# Antibody Fv mutations against rice ClpC3

The target is the Clp R domain of the chloroplastic chaperone protein ClpC3 from Oryza sativa subsp. japonica.

Target sequence (residues cited without a prefix): FDMFTDKAIKAIMMAQEEARRLGHHAAGSEQLLLGVIGEGTGIGAKVLRGAGLSLKAARAEVEKMAGRGPGMVPMEIKFTPAAKNVLQASQEEAHQLGHNYVGSEHLLLGLLREHGAALVVLKNFQADPSNIRSEVIRMISD

Starting Fv (heavy chain H: and light chain L:, each numbered sequentially): VH: QVQLVQSGAEVKKPGASVKVSCKASGYTFTFFVIHWVRQAPGQGLEWMGYIDPRRGTAKYNEKFRGKATMTSDTSASTAYMELSSLRSDDTAVYYCARRALIGTGFAYWGQGTTVTVSS VL: DIVMTQSPSTLSASVGDRVTITCKASQDIKSQLAWYQQKPGKAPKLLISDASTLASGVPSRFSGSGSGTEFTLTISSLQPDDFATYFCQQTYNLPLTFGQGTKLEIK

The predicted pose of the binder on its target:
């Protein structure tokens, strides 16, 4: 938990707010994707914007795919098992790169590793996961 | 490291008011609400409400509406709770707290501020 | 308001004992439950989040279980440091509410 940068924390919190906005009781990998885009300033957001994802368009696609939730949303929104797996994969990606922090770029790399709704959204925007991964690595090295 | 540091103990007479502060550090203050929790002597914990420092708005437990006023100063990373028209049954320890980033519950607590109201 | 009821209110036990504290919610709160430990003069300390997830730095002898309306905190082998008061809290709906507490005392 203490490894996440402020930009990663903001993305994680925005994922929870995206789930709340749609009335869902938990935040999934698709909400984490929206959180990375919505954070707006980190490497993760920049790569996704460069791949053609705007927050507005991604929100519309997530709502179309996942629908609205039952409402009466809990005060504290937890993460689905898929989203928790993404968070763990993000830490693994950071460690594999020799980083002692987890940034929005690592959240994005973690999203690419999990079979889940986030990959379906990326596919629907014709955003190739291998191209996204390459762009993240390029920007970290830049 | 996340820390919440509260103002010191207060002794007040009935009818007075008191303002308790909670200074946050180790994170971006506007990212999380600050909750306030009361504990009367020998009693359990009561949630009083929270202040949202990003929006500058508060949400209150109805039990404490009109008794407590919750505010924040984002430039000082500090939350405040003011108790008005103090009575002896307002004697308690008052805590500020912040939620965990992942998972439920309050992962970070201030050390508590004892408010004693004596006639 | 969601009422959280703990049992027992007081529990006497010896070092090495296995103890169980229960918490009942007046309505379905899914897994939106936290457990806290509090020692005299100290702030509460988060032990368990999401009904069953151990908080950072909490010893593995603590465990939580349950969902819906019934929840359990278990300490598998009591240590001297574990004598304290324990609270459950629901985080499902406002107002947030705590159980009345369970005081764990040395026998």
């Amino acid at each position: 938990f203490d490894m996440f940068t402020d930009k990663a924390i903001k993305a994680i919190m925005m994922a929870q707010e995206e789930a709340r906005r749609l009335g869902h009781h938990a935040a999934g990998s698709e909400q984490l994707l929206l959180g990375v885009i919505g954070e707006g300033t980190g490497i993760g957001a920049k790569v996704l914007r460069g791949a053609g994802l705007s927050l507005k368009a991604a929100r519309a696609e997530v709502e179309k795919m996942a629908g609205r939730g039952p409402g009466m949303v809990p005060m504290e929104i937890k993460f689905t098992p898929a989203a928790k797996n993404v968070l763990q994969a993000s830490q693994e990606e950071a460690h594999q790169l020799g980083h002692n922090y987890v940034g929005s770029e690592h959240l994005l790399l973690g999203l690419l590793r999990e079979h889940g709704a986030a990959l379906v959204v990326l596919k629907n925007f014709q955003a190739d996961p291998s191209n996204i991964r390459s762009e993240v690595i390029r920007m970290i090295s830049d | 490291q996340v820390q919440l540091v509260q103002s010191g103990a207060e002794v007040k007479k009935p009818g007075a008011s008191v303002k308790v502060s909670c200074k946050a550090s180790g994170y971006t203050f506007t990212f999380f609400v600050i909750h306030w929790v009361r504990q009367a002597p020998g009693q359990g914990l009561e949630w009083m409400g929270y202040i949202d420092p990003r929006r500058g708005t508060a949400k209150y437990n109805e039990k404490f509406r009109g008794k407590a006023t919750m505010t924040s100063d984002t430039s000082a990373s500090t939350a405040y709770m003011e108790l008005s028209s103090l009575r002896s049954d307002d004697t308690a320890v008052y805590y500020c707290a912040r939620r965990a980033l992942i998972g439920t519950g309050f992962a970070y607590w201030g050390q508590g501020t004892t408010v004693t109201v004596s006639s | 308001d969601i009422v959280m009821t703990q049992s027992p209110s007081t529990l006497s036990a010896s070092v090495g004992d296995r103890v169980t504290i229960t918490c009942k919610a007046s309505q379905d709160i899914k897994s939106q439950l936290a457990w806290y430990q509090q020692k005299p003069g100290k702030a509460p300390k988060l032990l368990i989040s999401d009904a069953s997830t151990l908080a950072s730095g909490v010893p593995s002898r603590f465990s939580g279980s349950g969902s819906g309306t019934e929840f359990t905190l278990t300490i598998s082998s009591l240590q001297p440091d574990d004598f304290a008061t324990y609270f459950c809290q629901q985080t499902y709906n406002l107002p947030l509410t705590f159980g009345q507490g369970t005081k764990l005392e040395i026998k």

Every structure and every effect on binding described here comes from computation, not from measurement.

## Step 1: H:L101Q + L:S31E + L:L94Y + L:L96F

With H:L101Q + L:S31E + L:L94Y + L:L96F, the Fv is expected to be a much weaker binder than the starting design, which remains the baseline. Originally, H:L101 in CDR-H3 rests against target I9 and I12, L:L94 and L:L96 in CDR-L3 lie against M75, and L:S31 in CDR-L1 grazes K78.

The variant cannot be placed reliably on the target, so its contacts are unknown. A polar glutamine may suit the isoleucines poorly, or the larger rings may crowd M75, but this step cannot separate the mutations.

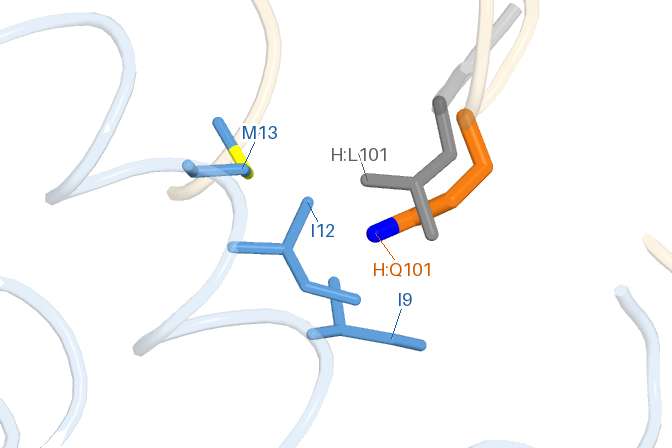
H:L101Q near target I9, I12 and M13, with the variant laid onto the earlier design's pose and the old side chain in gray, the new one in orange and target residues in blue. Each close-up shows one of several predicted models, with close polar atoms joined by dashes; the text goes by what most predictions agree on, which may be fewer bonds.

## Step 2: L:Y92F

The L:Y92F variant is expected to be a stronger binder and becomes the baseline. Like the tyrosine before it, this CDR-L3 phenylalanine sits against target P74 and shares a backbone hydrogen bond with M75. Elsewhere, L:S31 gains a hydrogen bond to K78.

Only a hydroxyl is removed, so a less polar ring may better suit the surroundings of the proline. The new bond to K78 may also contribute.

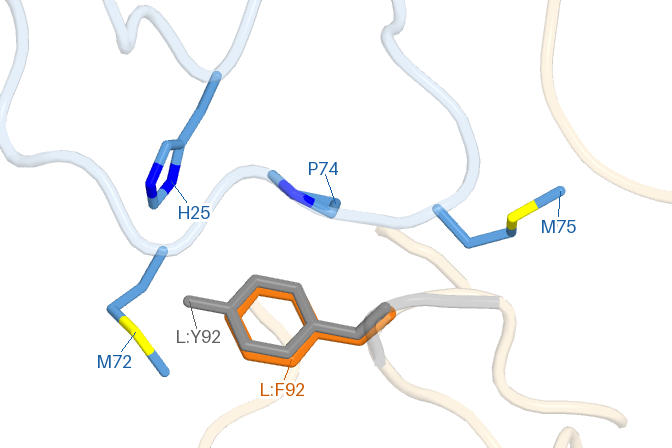
L:Y92F with target H25, M72, P74 and M75.

## Step 3: H:Y108K

H:Y108K gives what is expected to be a much weaker binder, and it is not kept. The CDR-H3 tyrosine only brushes target D2, and the lysine variant has no dependable pose.

A lysine near an aspartate might look like an easy salt bridge, and so slight an original contact does not explain the loss. The tyrosine may instead help support the shape of its own loop.

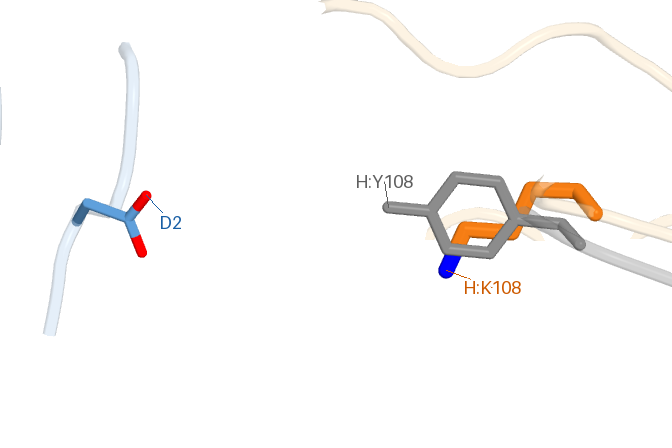
H:Y108K beside target D2.

## Step 4: H:F32L

After H:F32L, the Fv is expected to be a much weaker binder, so the baseline stays. H:F32 in CDR-H1 presses against I9 and M13 on a helical part of the target. The modelling settles on no clear complex for the variant. Leucine is still hydrophobic, which suggests that this surface needs the reach or flat face of the ring as well.

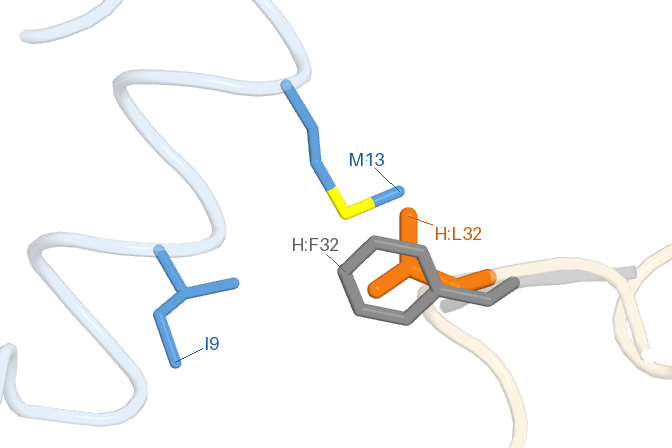
H:F32L with target I9 and M13.

## Step 5: H:F32Y

The H:F32Y variant is expected to be a much weaker binder and is dropped. Tyrosine retains the ring that meets target I9 and M13 in the baseline, yet no reliable pose emerges. Its hydroxyl may lack room or a hydrogen-bond partner. Together with the leucine result, this points to a site sensitive to both shape and polarity.

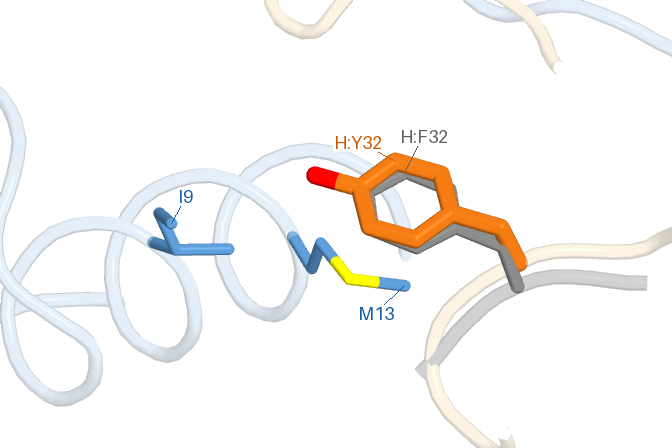
H:F32Y with target I9 and M13.

## Step 6: L:Q32I

With L:Q32I, the design is expected to be a much stronger binder, and the mutation joins L:Y92F in the baseline. The CDR-L1 glutamine hydrogen-bonds to the backbone of target E76. Isoleucine gives up that bond and lies against P74 and K78, while L:T91 gains a hydrogen bond to E76.

The proline ring and the carbon chain of the lysine offer nonpolar surface. Covering it is plausibly worth more than the glutamine's bond, especially as E76 gains another polar contact.

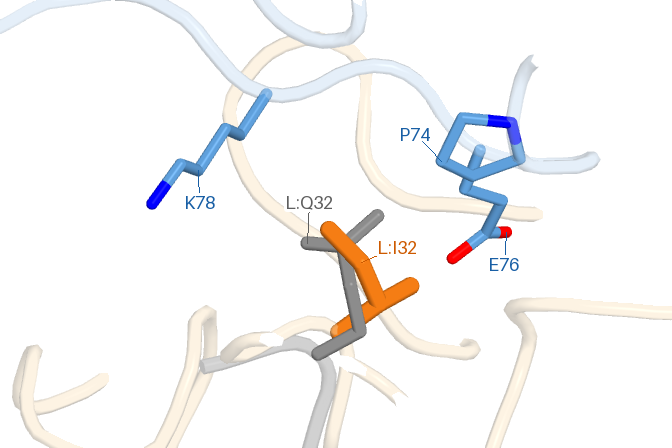
L:Q32I among target P74, E76 and K78.

## Step 7: H:R99Y

An Fv carrying H:R99Y is expected to be a much weaker binder, and the baseline is unchanged. H:R99 in CDR-H3 donates a hydrogen bond to target Q16, whereas the tyrosine variant yields no trustworthy complex. A rigid, neutral ring probably cannot reproduce the reach and bonding geometry of the long, charged arginine.

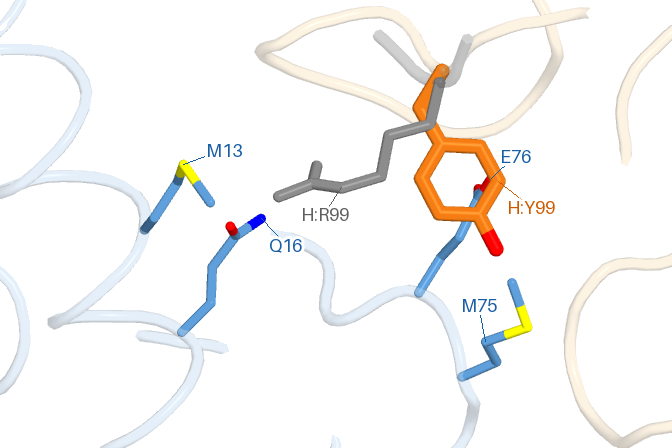
H:R99Y with target M13, Q16, M75 and E76.

## Step 8: L:F92V

L:F92V produces a design expected to be a weaker binder, so phenylalanine stays. Valine preserves both the packing against target P74 and the backbone hydrogen bond with M75, although H:I102 loses touch with target F1.

The contacts at the mutated position do not account for the difference. One possibility is that the small, branched valine covers the proline less fully than a ring does.

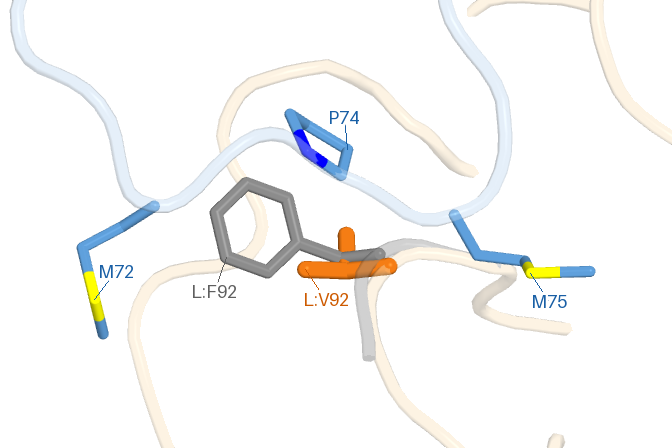
L:F92V with target M72, P74 and M75.

## Step 9: H:T104I

The H:T104I variant is expected to be a stronger binder and is carried forward. Threonine at this CDR-H3 position sits against target E76, and isoleucine extends that contact to K78. The larger nonpolar side chain probably makes better use of the carbon portions of these charged residues.

H:I102 loses its contact with target F1 here too, so that loss alone is unlikely to explain the previous step.

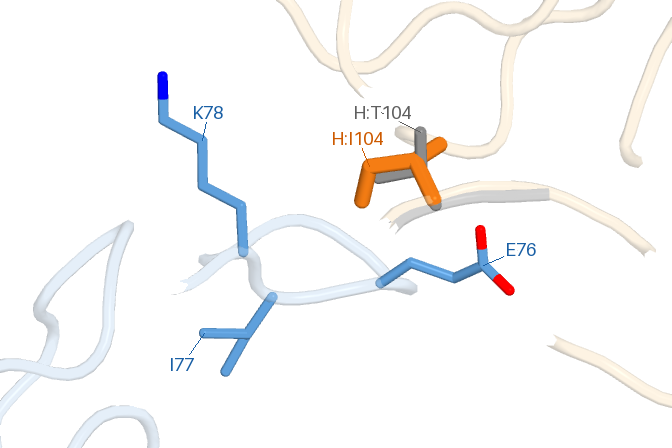
H:T104I alongside target E76, I77 and K78.

## Step 10: H:L101D

With H:L101D, the Fv is expected to be a much weaker binder, and leucine is retained. In the baseline, H:L101 nestles against target F4, I9 and I12. The aspartate variant cannot be positioned with any certainty.

Burying a charge on this hydrophobic patch is likely to be costly. The glutamine in step 1 fits the same preference for a nonpolar side chain, though it comes with other mutations.

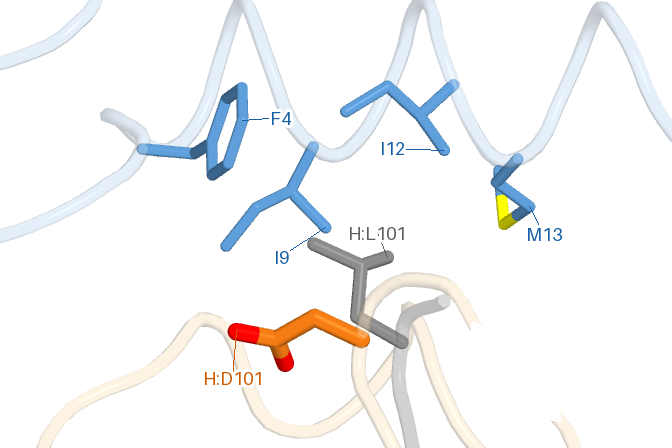
H:L101D with target F4, I9, I12 and M13.

## Step 11: H:A100L + H:A107G + L:T91S + L:N93S

The design with H:A100L + H:A107G + L:T91S + L:N93S is expected to be a stronger binder, and the whole set enters the baseline. Neither CDR-H3 position has a lasting target contact before or after. In CDR-L3, L:S91 keeps the packing and backbone-to-backbone bond with target E76 but lacks the threonine's additional hydrogen bond to it. L:S93 skims M75, as the asparagine does.

Elsewhere, H:L101 loses contact with target F4, and L:D50 loses a salt bridge to K84. These changes do not explain the gain. Altered loop shape is possible, but no single mutation can be credited.

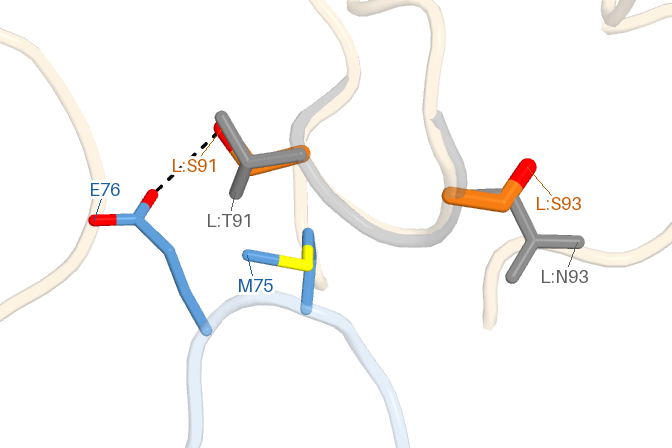
L:T91S + L:N93S with target M75 and E76.

## Step 12: H:R99H

H:R99H gives what is expected to be a weaker binder and is set aside. The arginine's hydrogen bond to target Q16 disappears, and histidine makes only glancing contact with E76. H:F31 picks up packing against M13, apparently without making up the difference. As with tyrosine, the likely problem is that a ring cannot reach Q16 the way arginine does.

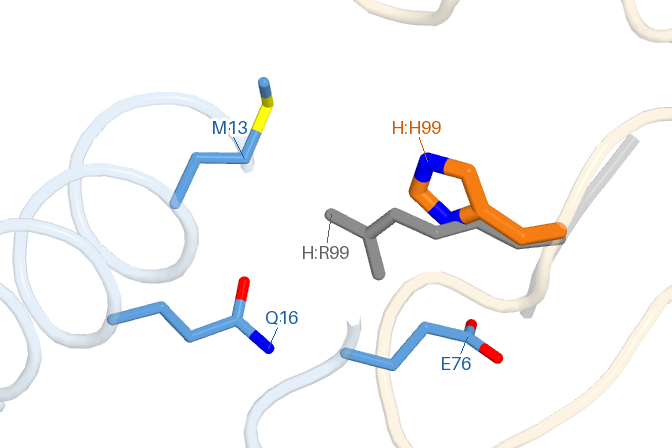
H:R99H with target M13, Q16 and E76.

## Step 13: H:I102D

The H:I102D variant is expected to be a weaker binder, leaving the baseline as it is. The CDR-H3 isoleucine lies against target F4, F79 and L87. Aspartate keeps F79 and touches F1, but loses F4 and L87. Meanwhile, H:Y50 gains contact with M75, H:I104 gains contact with K78, and the L:D50 salt bridge moves from K78 to K84.

These adjustments seem not to repay the cost of putting a carboxylate in a hydrophobic cluster.

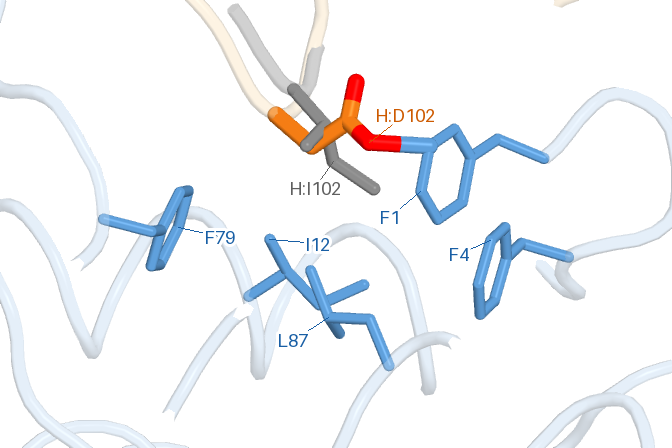
H:I102D among target F1, F4, I12, F79 and L87.

## Step 14: H:G103Y

With H:G103Y, the Fv is expected to be about as strong a binder as the baseline, which keeps its glycine. This CDR-H3 glycine grazes target E76, while tyrosine grazes K84 instead, and H:Y50 gains packing against M75. There appears to be room for a ring here, but little for it to engage.

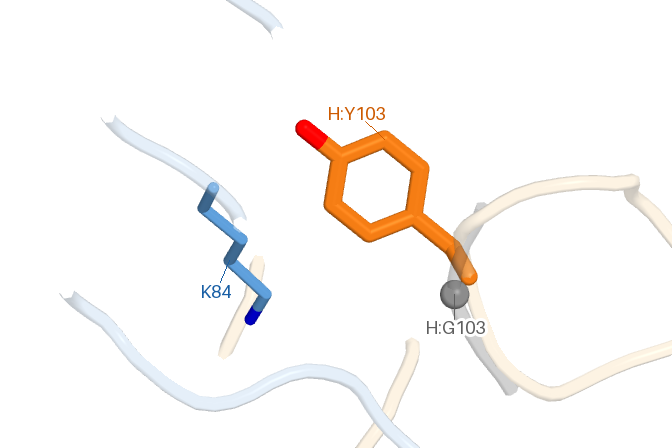
H:G103Y beside target K84.

## Step 15: H:G103F + H:G105N + L:I32K + L:D50I

Combining H:G103F + H:G105N + L:I32K + L:D50I yields a design expected to be a much weaker binder, and none of these mutations is kept. In the baseline, H:G103 brushes target E76, the backbone of H:G105 hydrogen-bonds to E76, L:I32 covers P74, and L:D50 in CDR-L2 forms a salt bridge with K78. The variant has no reliable placement.

Removing the aspartate while adding a lysine could turn attraction to K78 into repulsion, and asparagine could distort the backbone that meets E76. The tolerated tyrosine makes H:G103F a less likely cause, but the effects cannot be separated.

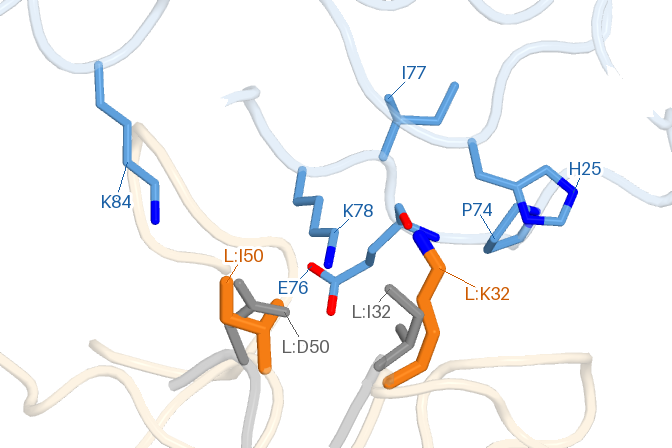
L:I32K + L:D50I near target H25, P74, E76, I77, K78 and K84, with the variant laid onto the earlier design's pose.

## The resulting design

The best design is the baseline reached in step 11, carrying H:A100L + H:T104I + H:A107G + L:Q32I + L:T91S + L:Y92F + L:N93S. It is expected to be a much stronger binder than the starting Fv, and its interface is predicted with confidence.

Final sequence: VH: QVQLVQSGAEVKKPGASVKVSCKASGYTFTFFVIHWVRQAPGQGLEWMGYIDPRRGTAKYNEKFRGKATMTSDTSASTAYMELSSLRSDDTAVYYCARRLLIGIGFGYWGQGTTVTVSS VL: DIVMTQSPSTLSASVGDRVTITCKASQDIKSILAWYQQKPGKAPKLLISDASTLASGVPSRFSGSGSGTEFTLTISSLQPDDFATYFCQQSFSLPLTFGQGTKLEIK

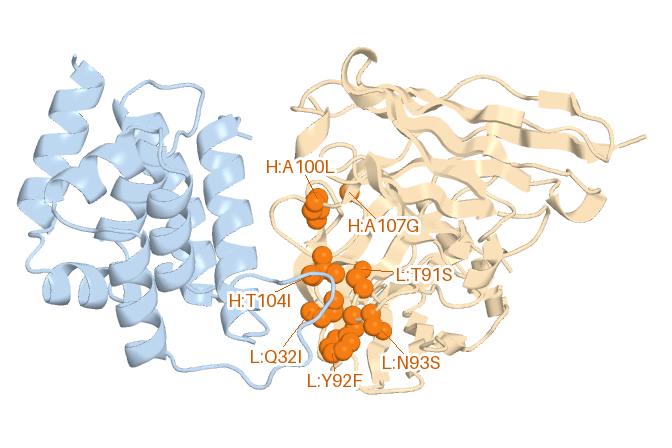
The whole final complex, with the target in pale blue, the binder in pale orange and side chains that differ from the start as orange spheres.

## What this target wants from a binder

On the target's helical surface around I9, I12 and M13, the predictions favor closely fitting hydrophobic side chains: phenylalanine at H:32 and leucine at H:101, with isoleucine at H:102 reaching F4, F79 and L87. Arginine is preferred at H:99, where it bonds to Q16. H:T28 and H:F31 add contacts around D6, though neither is varied.

Along the target loop from P74 to K78, the predictions favor isoleucine at L:32 and H:104 and phenylalanine at L:92. This nonpolar packing accompanies backbone hydrogen bonds from H:G105, L:S91 and L:F92 to E76 or M75. L:L94 covers M75, while L:S31 and L:D50 give K78 polar partners.

The predictions argue against aspartate at H:101 or H:102, rings at H:99, valine at L:92, and even conservative changes at H:32. They also disfavor lysine in place of H:Y108, despite how little that tyrosine touches the target.